The target was a PPE family protein from Nocardia.

Target sequence: MADEPEFDPPYVADREVYGAHSHDQLWNLVHEALDPTALGEVAATWQYQADAVGAAFRTFADTVRGEFERWSGRARAAAEPVTEAFIAHGGTSAEICALLRQIMEADAEAAQTIRDALPEPRGYLPLPDPVAEAVHGGVRRMAHDIAAAAALADARDIMTFRYNSTLAASGDRVPRFTPAPQPDSGGGRRL

Starting minibinder sequence: GEEARKALQRATKRVFRNEPLDLLSGVIEDIKASGEPGAAEDEQMLKDHRARMRKLFNKIIDDV

The predicted pose of the binder on its target:
Amino acid sequence: MADEPEFDPPYVADREVYGAHSHDQLWNLVHEALDPTALGEVAATWQYQADAVGAAFRTFADTVRGEFERWSGRARAAAEPVTEAFIAHGGTSAEICALLRQIMEADAEAAQTIRDALPEPRGYLPLPDPVAEAVHGGVRRMAHDIAAAAALADARDIMTFRYNSTLAASGDRVPRFTPAPQPDSGGGRRL
Amino acid sequence: GEEARKALQRATKRVFRNEPLDLLSGVIEDIKASGEPGAAEDEQMLKDHRARMRKLFNKIIDDV
Repeated sequence: MADEPEFDPPYVADREVYGAHSHDQLWNLVHEALDPTALGEVAATWQYQADAVGAAFRTFADTVRGEFERWSGRARAAAEPVTEAFIAHGGTSAEICALLRQIMEADAEAAQTIRDALPEPRGYLPLPDPVAEAVHGGVRRMAHDIAAAAALADARDIMTFRYNSTLAASGDRVPRFTPAPQPDSGGGRRL
Repeated sequence: GEEARKALQRATKRVFRNEPLDLLSGVIEDIKASGEPGAAEDEQMLKDHRARMRKLFNKIIDDV
């Protein structure tokens, strides 16, 4: 059969370019929209599904083995290849669920790391004494602006090299499904 | 939440196809049409087996 990669086409066509984002926008993206706990809950759901599917098909395979011992050769020969395909689809389904769990756990860990690492945007804080601010504020504002630009550059690097490479890229790692065998009518089962 | 559940349903439907049940239905029709001795018993055994497979398939889809 054709030797396609096991991954679907990328779900994300383009990576974000973060040069146009303000530091506040990057902060809000990471701290308001990115939720490591929710990603962990999704991972747990995929693991539960992997376990449930695996157990159900293991039980079914054991039941079928017992039943086939009592079948005529013709009935068993007719059912066995289709039944084996059915069980294989179940095993593949469980494996894919387990892979998705792994991806979501890695995403949750990456999300927490990114949240911890992203520098917080800070505004310039004038000195409380107006005379002191008049004397020193120009130099202090210049130093602040330099530090703020560096923090923004760091934030953009984190989004470019951590967020894009982990959280955005995980959509690229969804496994491709092997097409199911088609009926002889020229069309497969459609869902 | 609800978005996570819907994503899980879509992924499960991509992975878990009803194709083997359709193929088994074709086998049942072939045996029925053969008219050979014992074909009626074979047909019933295969129908019972298909029902078991369908029950498992529906359970997986419904539990997602």

All structures and binding effects described here were predicted by computation rather than measured.

## Design 1

The first design changed binder leucine 8 to arginine, methionine 45 to alanine and phenylalanine 57 to tryptophan. It ranked higher than the start and became the reference, the design on which further substitutions were made.

The binder shifted, and position 8 traded the target's Trp46 for Thr45 and Tyr48. Ala45 only grazed target Trp71, where methionine had packed. Position 57 moved from target Phe86 to Ala56, Phe57 and Phe60, a nonpolar patch that plausibly suited tryptophan's broad ring. This comparison alone could not divide the credit.

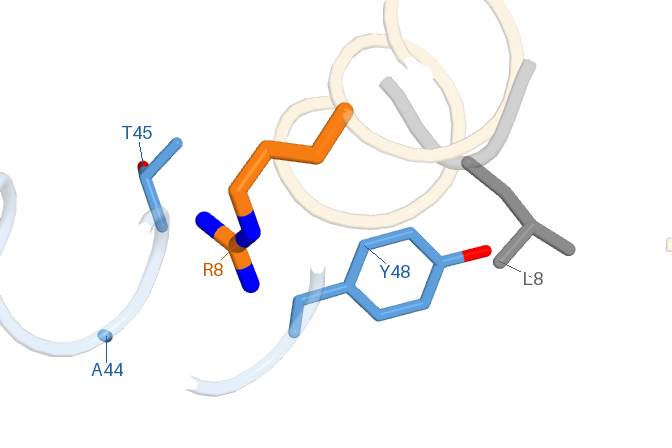
Leucine 8 (gray) to arginine (orange) near target Ala44, Thr45 and Tyr48 (blue), with the old binder laid onto the new pose. Only one of the repeated predictions is pictured each time, with dashes for its possible hydrogen bonds; some don't hold up in repeat predictions, and the text doesn't count them.

## Design 2

Returning binder alanine 45 to methionine gave a design that scored below the reference. Methionine rested against target Trp71 and Ala75, which alanine had only brushed. But the binder moved, and its Arg8, Leu23 and Leu24 lost target Tyr48, Phe86 and Ala79, respectively. Those losses apparently outweighed the contacts gained, and alanine stayed.

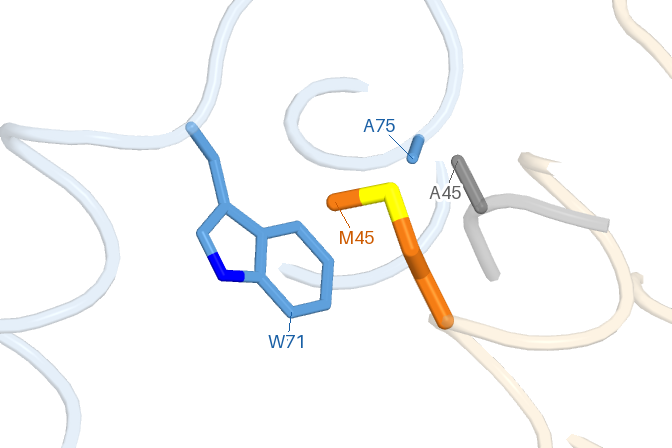
Alanine 45 to methionine, beside target Trp71 and Ala75.

## Design 3

Next, binder glutamate 36 went to lysine, histidine 49 to phenylalanine and methionine 53 to lysine. The combination ranked lower.

Position 36 had formed a salt bridge with target Arg74 and now put a positive charge beside it. Phe49 reached more nonpolar surface but gave up histidine's hydrogen bond to target Glu67. Lys53 kept target Phe60 and lost target Val64. Charge repulsion and a charge in a greasy patch were both plausible costs.

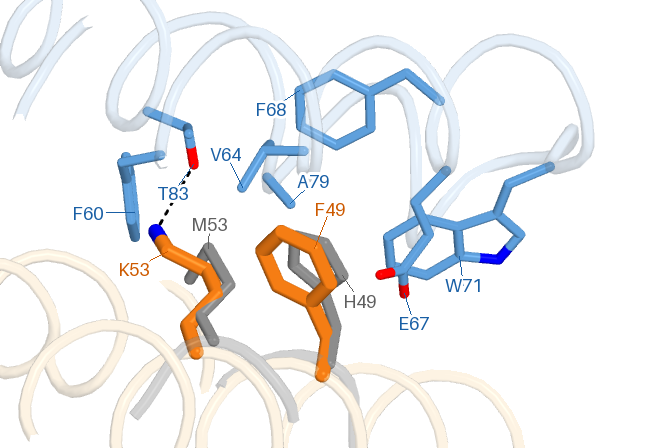
Histidine 49 to phenylalanine and methionine 53 to lysine, with target Phe60, Val64, Glu67, Phe68 and Trp71.

## Design 4

Binder arginine 8 to alanine, on its own, scored below the reference. The long arginine had lain against target Thr45 and Tyr48, whereas alanine met Trp46 in a shifted pose. On the second helix, binder Trp57 lost target Phe60 and binder Ile60 lost target Thr59. Arginine may therefore have helped position both helices.

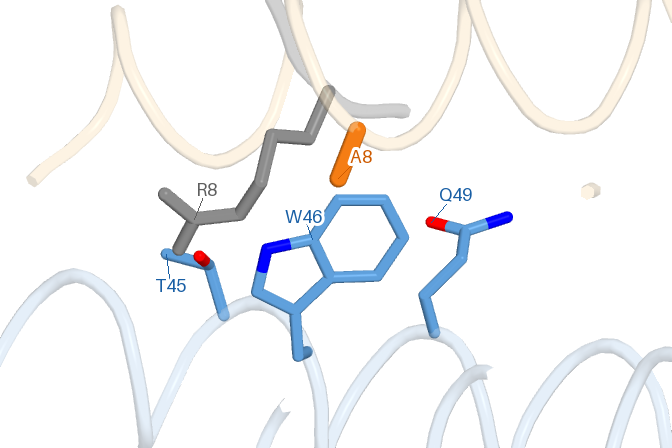
Arginine 8 to alanine near target Thr45, Trp46 and Gln49, with the old binder laid onto the new pose.

## Design 5

With binder glutamine 9 changed to asparagine, leucine 46 to arginine and leucine 56 to serine, the design ranked far lower. No reliable complex was predicted, so the only clues were the old contacts. Gln9 had been marginal, but Leu46 had covered target Ala75 and Ala79, and Leu56 target Phe60 and Thr63. Replacing both leucines with polar residues probably undermined the second helix's hydrophobic face.

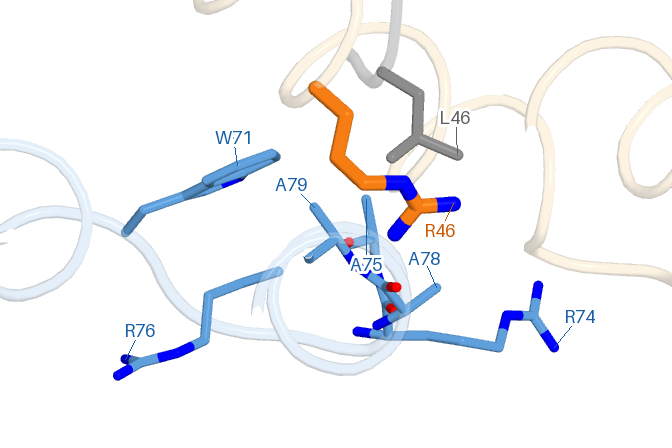
Leucine 46 to arginine, laid onto the earlier pose near target Trp71, Arg74, Ala75 and Ala79.

## Design 6

This design took binder leucine 23 to serine, glycine 38 to aspartate and leucine 56 to methionine, and it scored far below the reference.

Ser23 lost leucine's packing against target Phe86, while Met56 kept target Phe60 but not Thr63. Position 38 still only skimmed target Arg74, yet nearby binder Glu36 lost its salt bridge to that arginine as the pose changed. Thinner packing and a less flexible loop could each have contributed.

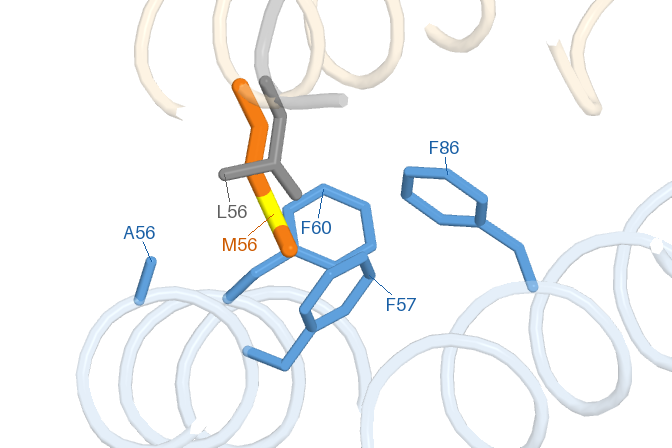
Leucine 56 to methionine near target Ala56, Phe57, Phe60 and Phe86, with the old binder laid onto the new pose.

## Design 7

Changing binder glutamate 19 to aspartate left the design ranked lower. Glutamate had leaned on target Phe86, while aspartate, one methylene shorter, found no lasting partner. Since the charge was unchanged, the likely issue was reach, perhaps along with aspartate's poorer fit in a helix.

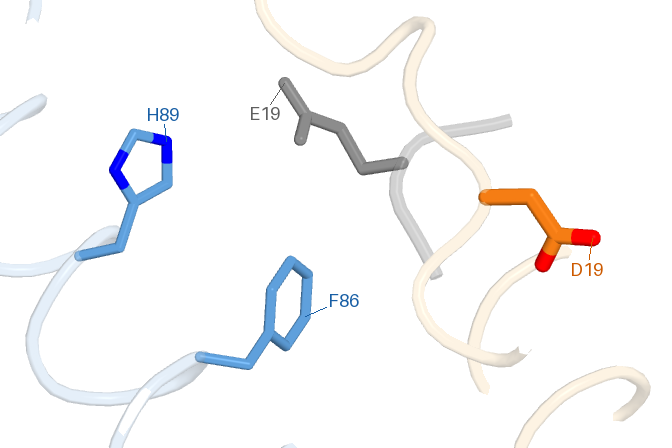
Glutamate 19 to aspartate, with target Phe86 and His89.

## Design 8

Binder glutamate 36 to arginine, aspartate 42 to methionine and alanine 45 to glycine together scored far below the reference. The binder could not be placed with confidence. Both acids had formed salt bridges with target Arg74, so this design removed two attractions and added a possible repulsion. Glycine may also have loosened the second helix.

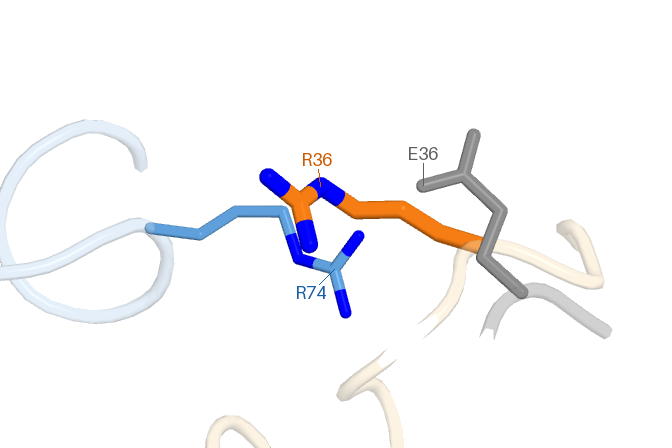
Glutamate 36 to arginine, laid onto the earlier pose beside target Arg74.

## Design 9

Here binder arginine 10 went to lysine, histidine 49 to phenylalanine and valine 64 to alanine. The design ranked about level with the reference, which was kept.

Binder positions 10 and 64 had little or no contact before or after. In a shifted pose, Phe49 retained target Phe68 and Trp71, added target Val64 and Ala79, and lost the hydrogen bond to Glu67. This looked like an even trade, hinting that the lysines had been the greater burden in design 3.

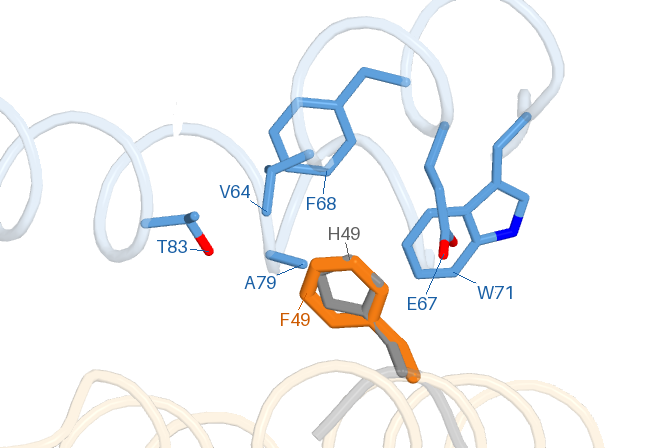
Histidine 49 to phenylalanine, among target Val64, Glu67, Phe68, Trp71 and Ala79.

## Design 10

On the binder's first helix, arginine 8 went to glycine, phenylalanine 16 to tyrosine and leucine 24 to glycine. The result ranked far lower, with no dependable pose. Arg8 had met target Thr45 and Tyr48, Phe16 target Val53, and Leu24 target Ala79 and Val82. Two glycines probably cost both packing and helix stability, and the tyrosine could not be judged separately.

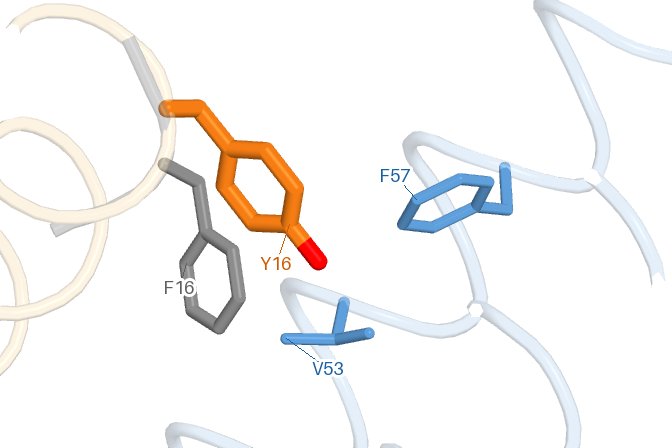
Phenylalanine 16 to tyrosine, laid onto the earlier pose near target Val53 and Phe57.

## Design 11

The substitutions were binder glutamine 9 to histidine, valine 27 to leucine and aspartate 42 to serine. This design scored far below the reference, and its placement was uncertain. Gln9 had hardly engaged the target. Val27 had fitted against target Ala78, where leucine might have been crowded, and serine could not reproduce aspartate's salt bridge to target Arg74.

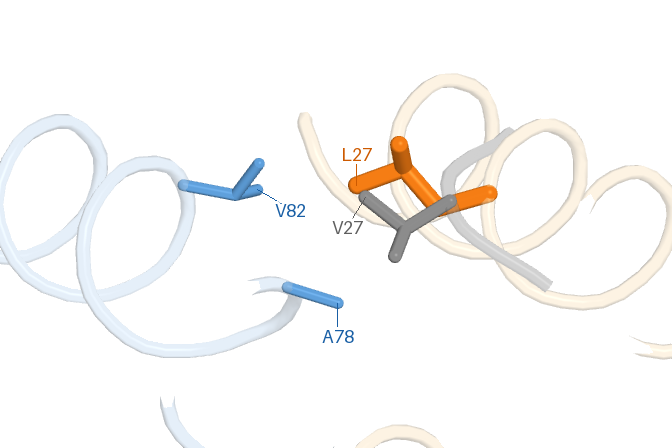
Valine 27 to leucine, with target Ala78 and Val82.

## Design 12

When binder leucine 23 went to phenylalanine, glycine 38 to glutamate and alanine 45 to isoleucine, the design ranked far lower. No trustworthy pose emerged. Leu23 had packed against target Phe86, while Gly38 and Ala45 had sat at the edge of contact around target Trp71, Arg74 and Ala75. All three side chains grew, so crowding was one possible explanation.

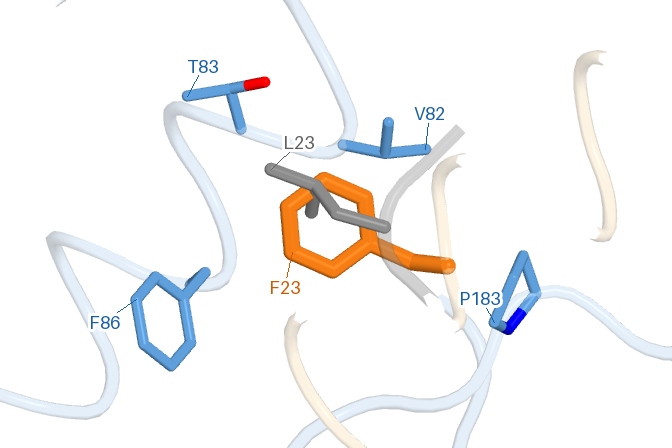
Leucine 23 to phenylalanine, with target Val82, Thr83, Phe86 and Pro183.

## Design 13

A single substitution, binder aspartate 42 to glutamate, scored far below the reference. Glutamate preserved both the salt bridge to target Arg74 and the packing against Arg74 and Ala75, so its own contacts did not explain the drop.

The binder moved, however. Its Pro37 lost a backbone hydrogen bond to target Arg74, and its Arg8 and Leu23 lost target Tyr48 and Phe86. The longer acid may have kept its partner at the expense of the surrounding fit.

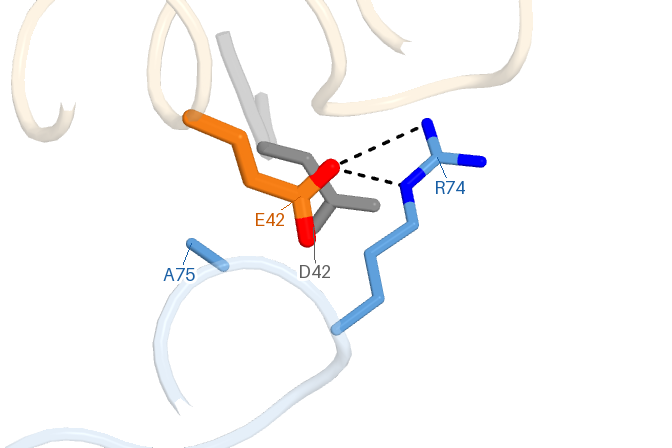
Aspartate 42 to glutamate, beside target Arg74 and Ala75.

## Design 14

Binder glutamate 19 to serine, aspartate 42 to asparagine and valine 64 to alanine came next, and the design ranked far lower. Its bound arrangement was unresolved. Asparagine had aspartate's size but lacked the charge that paired with target Arg74, and serine was probably too short for target Phe86. Both seemed likelier costs than trimming the peripheral valine, a change tolerated in design 9.

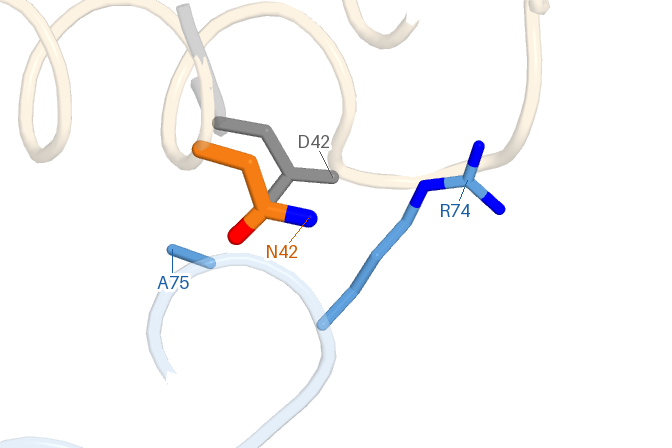
Aspartate 42 to asparagine, beside target Arg74 and Ala75.

## Design 15

With binder glutamine 9 changed to phenylalanine, the design scored below the reference. Glutamine had lightly touched target Tyr48, and after a shift in pose the ring only grazed target Gln49. These faint contacts explained little, although an exposed hydrophobic ring may have been unfavorable.

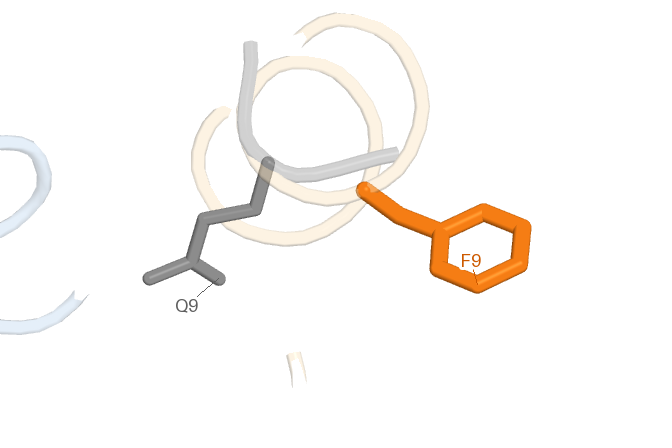
Glutamine 9 to phenylalanine, with the old binder laid onto the new pose and no target residue close enough to draw.

## Design 16

With binder lysine 13 changed to leucine, the design scored above the reference and replaced it. Lysine had made no stable contact, whereas leucine settled against target Val53 and Ala56, plausibly extending the hydrophobic interface.

The pose adjusted too. Binder Arg5 reached target Tyr48, and binder Gln9 hydrogen-bonded to that tyrosine's backbone and packed against target Ala52. These gains apparently outweighed losses that included binder Leu23 leaving target Phe86.

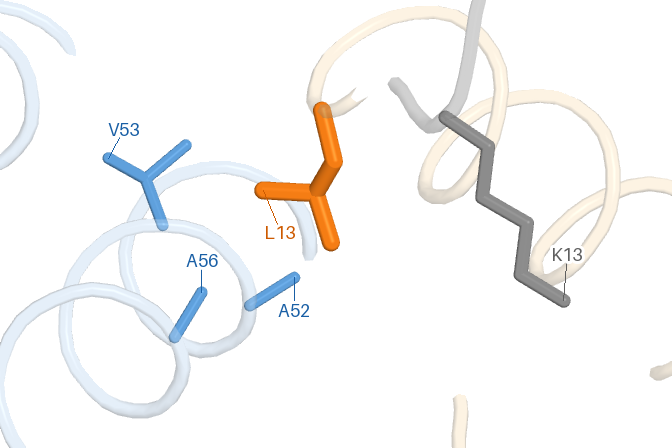
Lysine 13 to leucine near target Ala52, Val53 and Ala56, with the old binder laid onto the new pose.

## Design 17

Binder alanine 45 to methionine was tried again, now alongside Leu13. It ranked about the same as the reference and was not carried forward. Alanine had brushed target Trp71 and Ala75, and methionine packed against Ala75 alone. Unlike in design 2, the binder stayed put, suggesting that methionine's cost depended on the rest of the interface.

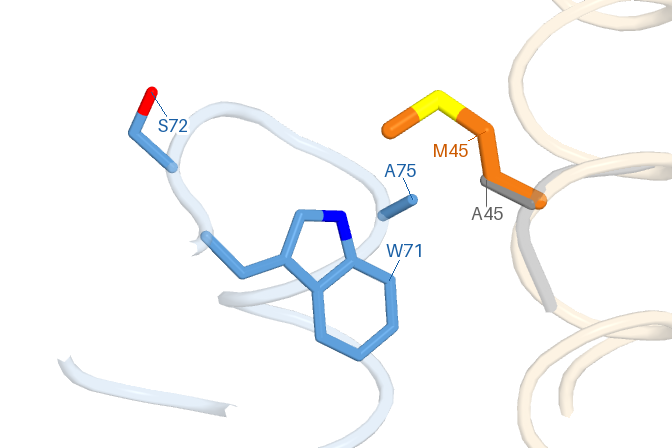
Alanine 45 to methionine, with target Trp71, Ser72 and Ala75.

## Design 18

Changing binder phenylalanine 16 to asparagine, leucine 46 to valine and arginine 52 to asparagine produced a design that ranked far lower. It had no convincing pose.

In the reference, Phe16 nestled among target Val53, Phe57, Phe86, His89 and Ser93, a pocket that a small polar amide would probably fill poorly. Leu46 had covered target Ala75 and Ala79, and Arg52 had formed a salt bridge with target Glu67. Any of the three changes could have mattered.

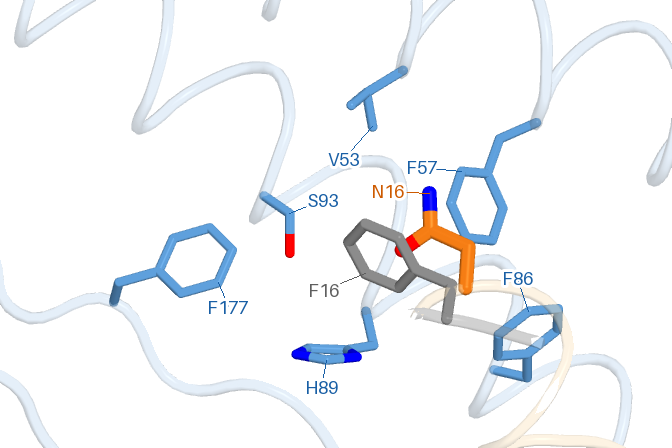
Phenylalanine 16 to asparagine, laid onto the earlier pose among target Val53, Phe57, Phe86, His89 and Ser93.

## What the predictions favored

Design 16 was the best overall and ranked far higher than the start, with a confidently predicted interface. It carried leucine 8 to arginine, lysine 13 to leucine, methionine 45 to alanine and phenylalanine 57 to tryptophan.

Final sequence: GEEARKARQRATLRVFRNEPLDLLSGVIEDIKASGEPGAAEDEQALKDHRARMRKLWNKIIDDV

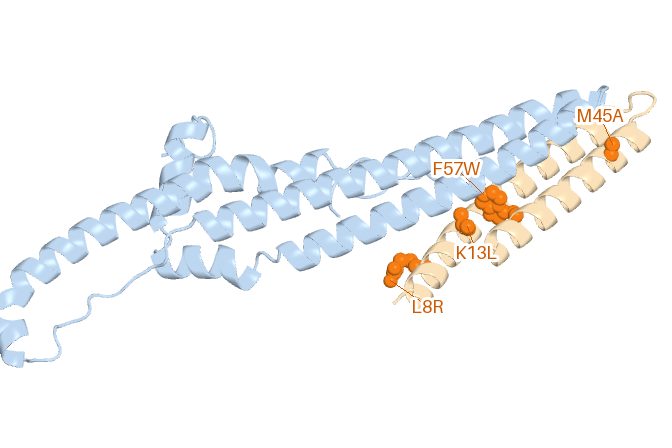
The final complex, with the target pale blue, the binder pale orange and side chains that differ from the start as orange spheres.

The predictions favored a hydrophobic face spanning both binder helices. On the first, Leu13 and aromatic Phe16 covered the patch around target Val53, while Leu23, Leu24 and Val27 lined target Ala78, Ala79 and Val82. On the second, Leu46 met target Ala75 and Ala79, and Met53, Leu56, Trp57 and Ile60 surrounded target Phe60. Most of these roles were inferred from contacts or combined substitutions.

Around that face, length and charge both appeared to count. The preferred binder had aspartate at 42 for target Arg74, a long arginine at 8 by target Thr45, and glutamate at 19 reaching target Phe86. Binder Gln9 supplied a hydrogen bond, and His49 and Arg52 engaged target Glu67, although phenylalanine seemed tolerable at 49. Alanine sufficed at 45.

The changes to avoid, by these predictions, were lengthening the acid at 42, shortening the side chains at 8 or 19, and placing phenylalanine at 9. The combined substitutions also argued, less directly, against neutralizing position 42, putting positive charge near target Arg74, and breaking the hydrophobic face with polar residues or glycine.